# Side-chain replacements in a minibinder against a CopC domain-containing protein

The target is a CopC domain-containing protein from Rhodobacterales.

Target sequence: MIYRVALTIFLALTSAQALAHSEKESMTPADGAILDAVPETIGLRFNDGMRLTKVEMTHAETHTEALDLGTQSGFVKEFSLPLTPMGPGMYHIEWRGLGVDGHPMNGVFSFEVK

Starting binder sequence: ELYRKFSKKQIENLDDNTAVMLEDLEFLENVRKNFKREEFKKFLDSLIDVKRRSKKFSDKQKEKFKRMYYEEFILNQ

Backbone model:
């Protein structure tokens, strides 16, 4: 009886920890954000160490530009990348990176500037 | 053979990813530590040795690394 209750509690705690870990990956501006001015930088934060290989910005679905990734050493969880101001419009960000084991990862997020 | 089915975008991504890996000794060492396929570990050790000596990789070494990377991380997803 007591052993089964303890096991159930353990599984529930493990599930909660998994959910909390997934919530720590975040972008700045947040996906879908609407801003009054073009931000000077964008931020990418990951749960685990990352080596970025490419970050591309597409403005107004017409102009695509690779962002400067700077010099990377090792694996880091947070990136602050300069953004070329293109004025109002939709900014679509596509990123690609590698985990510590070489596993490829990618994602996208967008924000709009009025 | 496998490369015959790659789109131009997939080939470009493969080239970009492997170029980043081959530029950094620490990265190669981490890949070697975590790489699942044993038959490639001796090859990875040889690449690490080249990088420790600050030598350039040959085209054959780069191409073999791309093939191994594809098999490890793209084909066997």
């Amino acid at each position: 009886m007591i052993y089964r209750v303890a096991l159930t509690i353990f599984l529930a705690l493990t599930s909660a920890q998994a959910l909390a870990h997934s919530e720590k990956e975040s972008m700045t501006p947040a996906d879908g954000a609407i801003l009054d001015a073009v931000p000077e930088t964008i931020g990418l934060r990951f749960n685990d160490g990352m080596r970025l290989t490419k970050v591309e910005m597409t403005h107004a679905e017409t102009h695509t530009e690779a962002l400067d990734l700077g010099t990377q050493s090792g694996f880091v969880k947070e990136f602050s990348l300069p953004l070329t101001p293109m004025g109002p419009g939709m900014y679509h960000i596509e990123w690609r990176g590698l985990g510590v084991d070489g596993h490829p990862m990618n994602g996208v997020f967008s924000f709009e500037v009025k | 053979e496998l490369y015959r089915k790659f789109s131009k975008k997939q080939i470009e991504n493969l080239d970009d990813n492997t170029a980043v890996m081959l530029e950094d000794l620490e990265f190669l060492e981490n890949v070697r530590k975590n790489f699942k396929r044993e038959e490639f570990k001796k090859f990875l050790d040889s690449l690490i040795d080249v990088k420790r000596r600050s030598k350039k990789f040959s085209d054959k070494q780069k191409e073999k690394f791309k093939r191994m990377y594809y098999e490890e991380f793209i084909l066997n997803q």

All structures and effects reported here come from computational prediction, not from measurement.

## Y to W at position 69

As long as Y to W at position 69 is included, the binder is predicted to outbind the starting design. The starting design has no reliable placement on the target. In the mutant, W69 in helix 4 hydrogen-bonds to the backbone of target G102 and rests against target P104. An indole offers both a hydrogen-bond donor and a broad face for a proline ring, which may help settle the complex. This mutant becomes the template, the design on which further replacements are made.

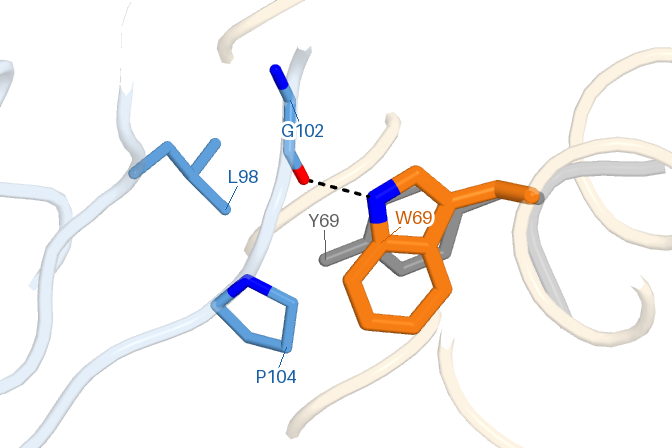
Y to W at binder position 69 with target L98, G102 and P104, showing the old side chain in gray, the new one in orange and target residues in blue. These views use one predicted model apiece and draw its polar contacts as dashes; the text counts only contacts that most of the models share.

## T to V at position 18 and D to S at position 49

Due to T to V at position 18 and D to S at position 49, the modelled interaction is reinforced. Neither position, in helices 1 and 3 respectively, touches the target consistently before or after, and binder D16 loses its salt bridge with target R96. The contacts do not explain the gain. Both replacements enter the template.

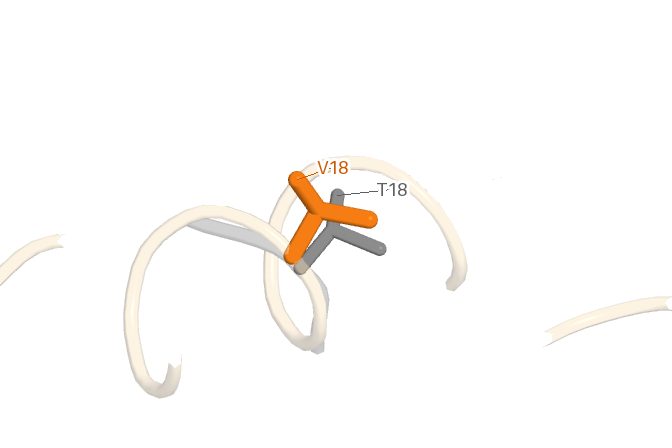
T to V at binder position 18, with no target residue close enough to be drawn.

## F to G at position 27 and N to D at position 30

The mutant with F to G at position 27 and N to D at position 30 is expected to bind much less tightly than the template. In helix 2 of the template, F27 lies against target R51, F75, L98 and V100, while N30 meets target F75. The mutant cannot be placed with confidence. Glycine removes a large nonpolar surface and aspartate puts a charge beside an aromatic ring, so either could contribute. The template is retained.

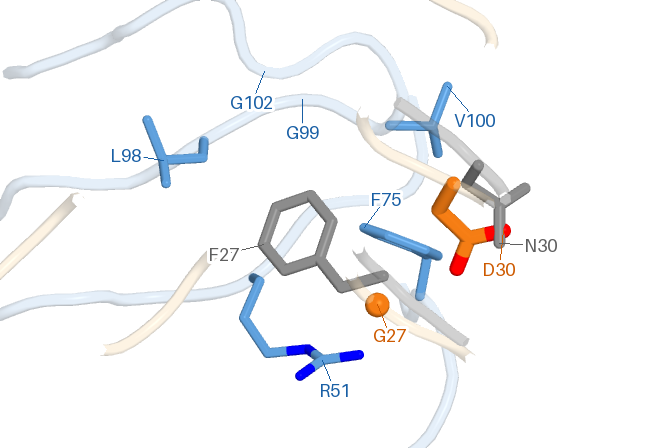
F to G at binder position 27 and N to D at position 30, laid onto the template's pose, with target R51, F75, L98 and V100.

## N to L at position 17 and F to K at position 73

When N to L at position 17 and F to K at position 73 are introduced, the predicted complex is much weaker. Binder N17 in helix 1 originally contacts target L98, and binder F73 in helix 4 covers target D101 through P104. No dependable pose remains. A charged lysine may be a poor cover for that stretch, although the leucine could also be responsible. Neither is kept.

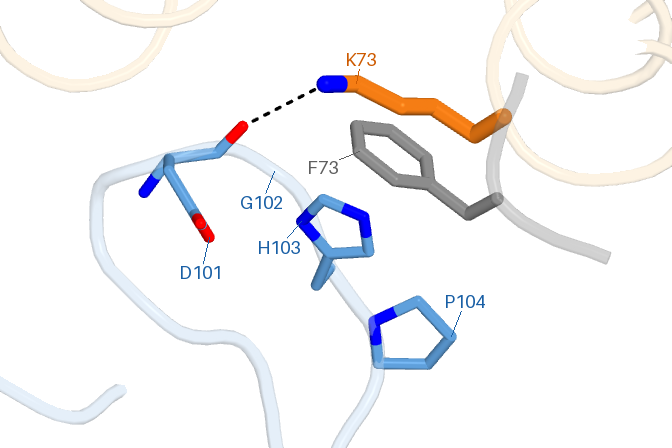
F to K at binder position 73 with target D101, G102, H103 and P104.

## F to L at position 27 and W to I at position 69

In the computational screen, F to L at position 27 with W to I at position 69 is predicted to weaken binding. Binder L27 still reaches target F75 but gives up R51, L98 and V100. Binder I69 loses both the hydrogen bond to target G102 and the packing on P104. The salt bridge from binder D16 to target R96 returns, evidently without compensating. Smaller aliphatic side chains appear to leave these sites underfilled, though the two effects cannot be separated. The template stands.

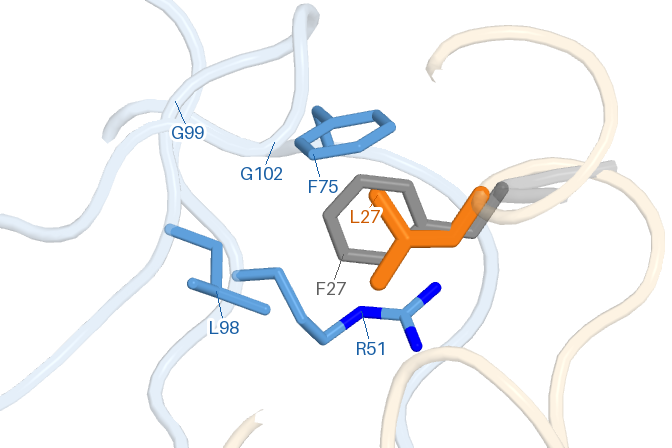
F to L at binder position 27, with the old binder laid onto the new pose, beside target R51, F75 and L98.

## N to I at position 30 and F to N at position 73

With N to I at position 30 and F to N at position 73, the binder is expected to underperform the template by a wide margin. The mutant has no trustworthy pose, whereas the template sets N30 against target F75 and F73 against target D101 through P104. Asparagine, like lysine, makes position 73 polar, which suggests a need for nonpolar surface there, but both come with a second replacement. The pair is dropped.

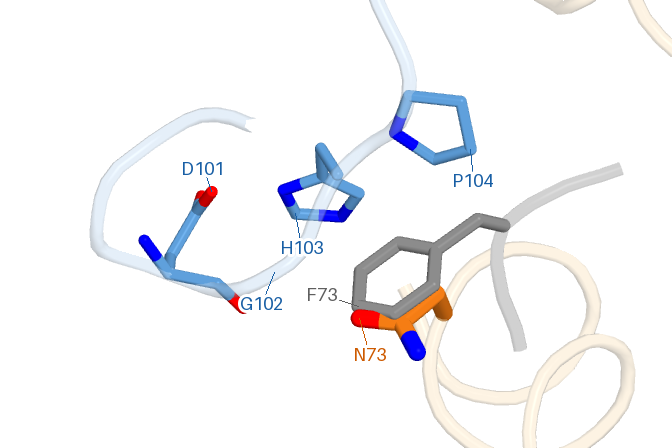
F to N at binder position 73 with target D101, G102, H103 and P104.

## W to Y at position 69 and F to M at position 73

Due to W to Y at position 69 and F to M at position 73, the predicted interaction is greatly reinforced. The restored Y69 keeps the hydrogen bond to the target G102 backbone but not the contact with P104. Binder M73 packs against target H103 and P104 only, a narrower footprint than that of phenylalanine.

The binder also shifts. In helix 1, E12 gains a salt bridge with target R96, and N13 meets target P104 and hydrogen-bonds to the backbone of target M105. Binder D24 loses its salt bridge with target R51, and F27 leaves target V100. A flexible, nonpolar methionine may permit this new seating, although its effect is not isolated. This mutant becomes the template.

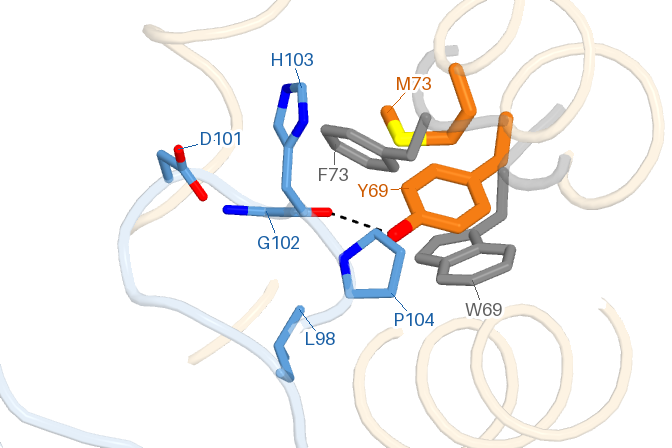
W to Y at binder position 69 and F to M at position 73, with target G102, H103 and P104.

## N to S at position 30 and S to K at position 46

The mutant with N to S at position 30 and S to K at position 46 should, by prediction, bind more tightly than the template. Where N30 packs against target F75, S30 only grazes F75 and V100. Position 46 in helix 3 makes no lasting target contact in either form, and binder V31 loses contact with target V100. These changes offer no clear reason for the improvement. Both replacements are carried forward.

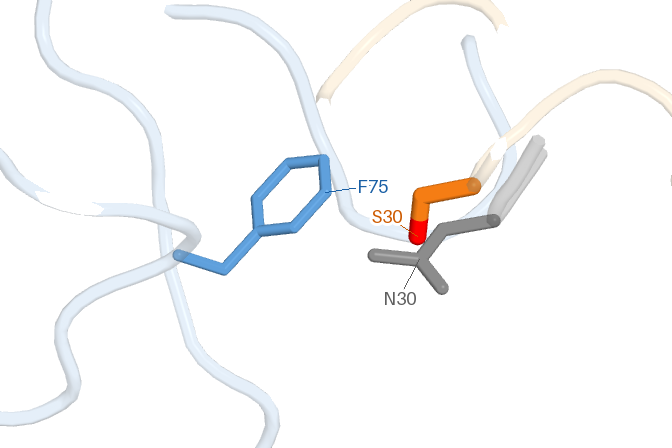
N to S at binder position 30 with target F75.

## E to H at position 26

When E to H at position 26 is introduced, the modelled complex is far weaker. Binder E26 in helix 2 hydrogen-bonds to the backbone of target G74, and the mutant has no reliable pose. A carboxylate is a good acceptor for a backbone amide, and the shorter, largely neutral histidine probably cannot reproduce that bond. E26 stays.

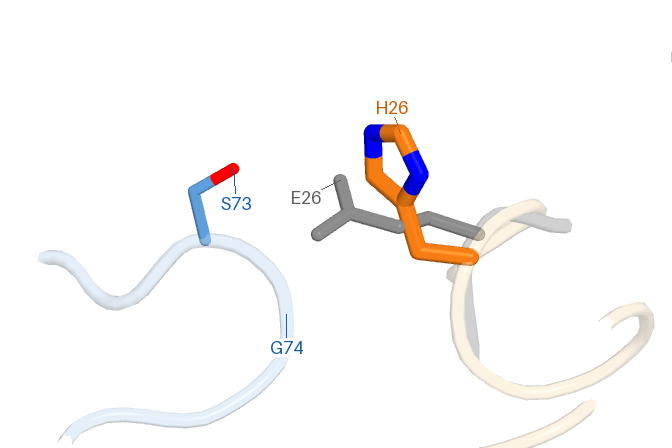
E to H at binder position 26 with target S73 and G74.

## K to R at position 5 and E to H at position 26

K to R at position 5 together with E to H at position 26 is predicted to weaken binding sharply. Binder position 5, in a loop, has no persistent target contact with either side chain. H26 loses the bond to target G74, while binder N17 leaves target P104 and binder V31 leaves target F75. The histidine alone causes a large loss, so it is the likely cause here. The template is unchanged.

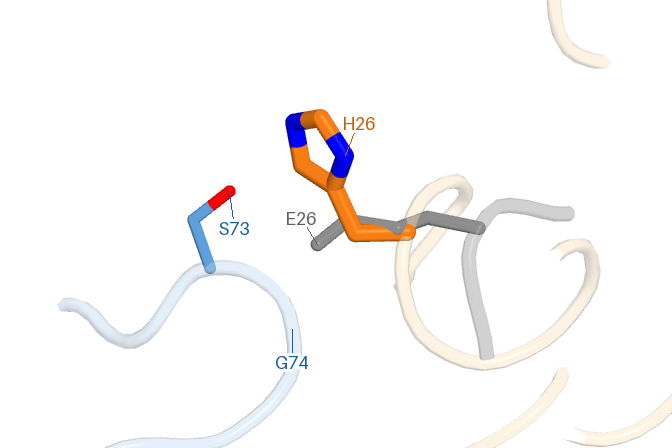
E to H at binder position 26 with target S73 and G74.

## K to R at position 5

With only K to R at position 5, the binder is expected to track the template closely. The replacement preserves the positive charge, and neither side chain engages the target steadily. This supports attributing the preceding loss to H26. The template keeps K5.

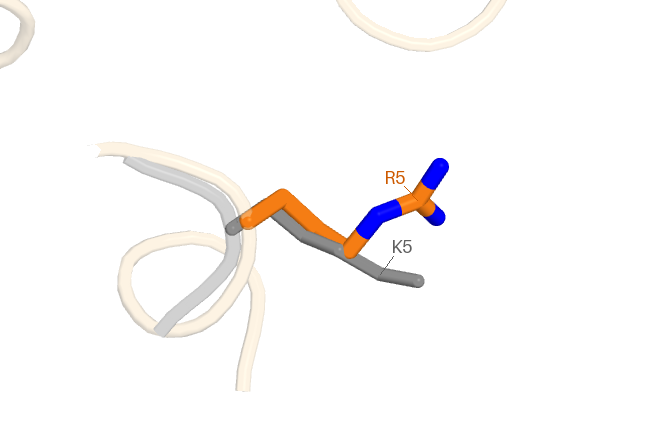
K to R at binder position 5, with no target residue close enough to be drawn.

## D to G at position 16 and S to A at position 30

Due to D to G at position 16 and S to A at position 30, the computed interaction is severely undermined. In the current template, D16 rests on target T53 and forms a salt bridge with target R96, while S30 only brushes target F75 and V100. The mutant's placement is uncertain. Glycine removes the charge and may loosen helix 1, making it the likelier cause, but alanine is not tested alone. Neither is adopted.

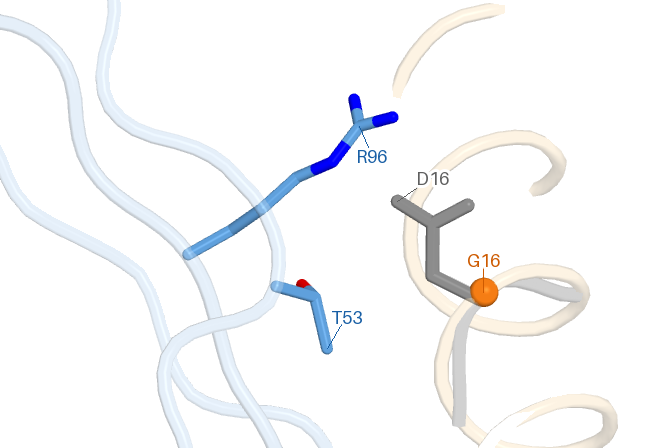
D to G at binder position 16, laid onto the template's pose, with target T53 and R96.

## E to K at position 39

The mutant with E to K at position 39 is expected to bind far less tightly than the template. This helix 3 position has no stable target contact in either form. Elsewhere, binder N13 loses target P104 and M105, and binder D16 loses target T53, while D24 regains its salt bridge with target R51. The charge reversal may indirectly disturb the seating of helix 1, but the contacts do not show how. E39 is retained.

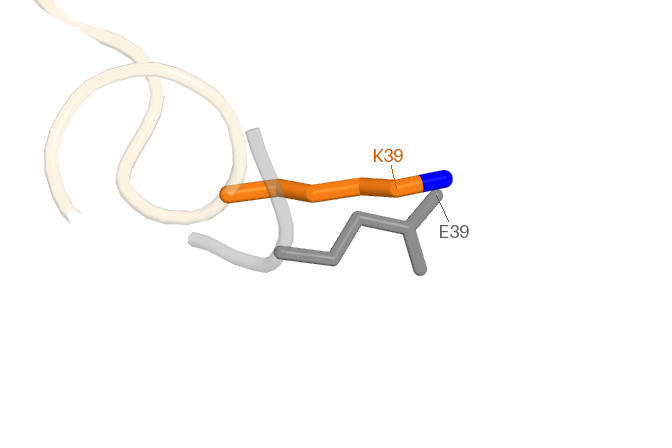
E to K at binder position 39, with no target residue close enough to be drawn.

## Y to R at position 69

When Y to R at position 69 is introduced, the predicted complex is much weaker. Binder Y69 hydrogen-bonds to the target G102 backbone, whereas the mutant has no convincing pose. Arginine can also donate hydrogen bonds, so the site probably favors a donor on a rigid, uncharged ring, as in tyrosine and tryptophan. Y69 stays.

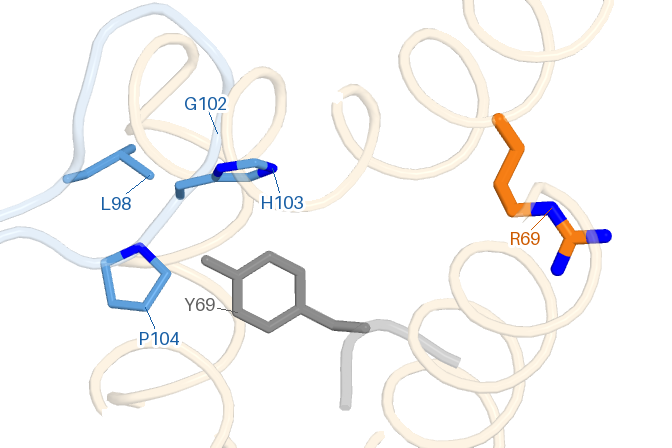
Y to R at binder position 69, laid onto the template's pose, with target L98, G102, H103 and P104.

## D to S at position 24 and E to H at position 26

In the screen, D to S at position 24 with E to H at position 26 is predicted to weaken binding greatly. Binder D24, in a loop, has no regular target contact in this template, while E26 bonds to target G74. The mutant cannot be positioned reliably. H26 is enough to account for this, and serine provides no evident rescue. The template stands.

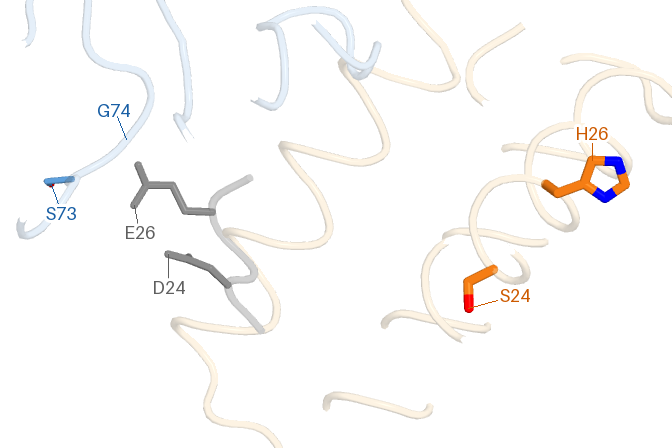
D to S at binder position 24 and E to H at position 26, laid onto the template's pose, with target S73 and G74.

## E to H at position 26 and E to K at position 39

With E to H at position 26 and E to K at position 39, the binder is expected to fall far short of the template. H26 leans on target S73 instead of bonding to G74, and K39 still makes no steady target contact. Binder K9 and E12 lose their salt bridges with target E94 and R96, and N13 leaves target P104. New contacts from binder N13, D24 and S30 to target R96, R51 and F75, respectively, apparently do not compensate. Each replacement is also unfavorable alone, and neither is kept.

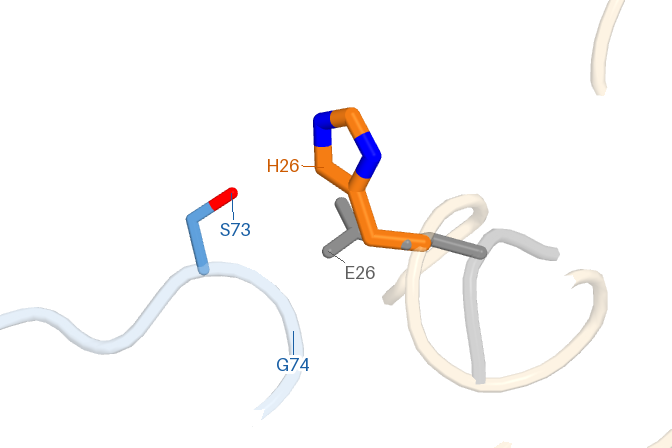
E to H at binder position 26 with target S73 and G74.

## Final design and preferences of the target

The best design carries T to V at position 18, N to S at 30, S to K at 46, D to S at 49 and F to M at 73, with position 69 back at tyrosine. Its interface is modelled with confidence, and its predicted binding is far stronger than that of the starting design.

Final binder sequence: ELYRKFSKKQIENLDDNVAVMLEDLEFLESVRKNFKREEFKKFLDKLISVKRRSKKFSDKQKEKFKRMYYEEMILNQ

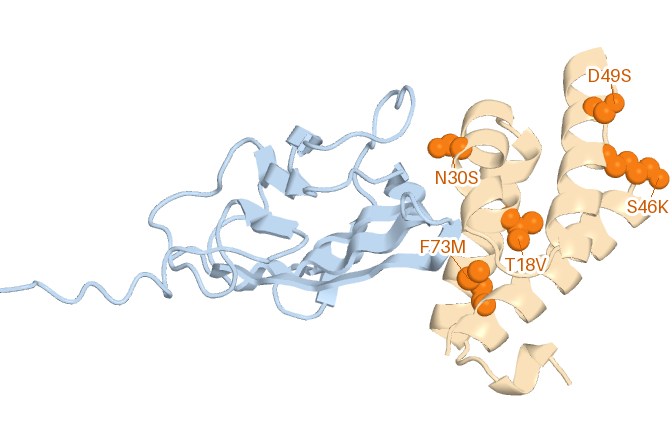
The final complex, with the target in pale blue, the binder in pale orange and side chains that differ from the start as orange spheres.

The predictions favor a binder that covers the target strands around R96, L98 and P104 and the neighboring loops. In binder helix 1, positive K9 pairs with target E94, and acidic E12 and D16 pair with target R96. Binder N13 bonds to the target M105 backbone, while L14, N17, V20 and M21 pack across target P104, L98 and R51.

In helix 2, the favored residues are glutamate at 26 for the target G74 backbone and a large aromatic at 27 for target R51, F75 and L98. Binder V31, N34 and F35 cover target V100 through G102. In helix 4, the predictions favor an aromatic hydrogen-bond donor at 69 for target G102 and a nonpolar side chain at 73, methionine in the best design, for target H103 and P104. Binder N76 adds a hydrogen bond to target H103.

The replacements most clearly disfavored are histidine at 26, arginine at 69 and lysine at 39, the last despite lying outside the interface. Paired replacements also argue, less directly, against glycine at 16, smaller side chains at 27 and polar ones at 73.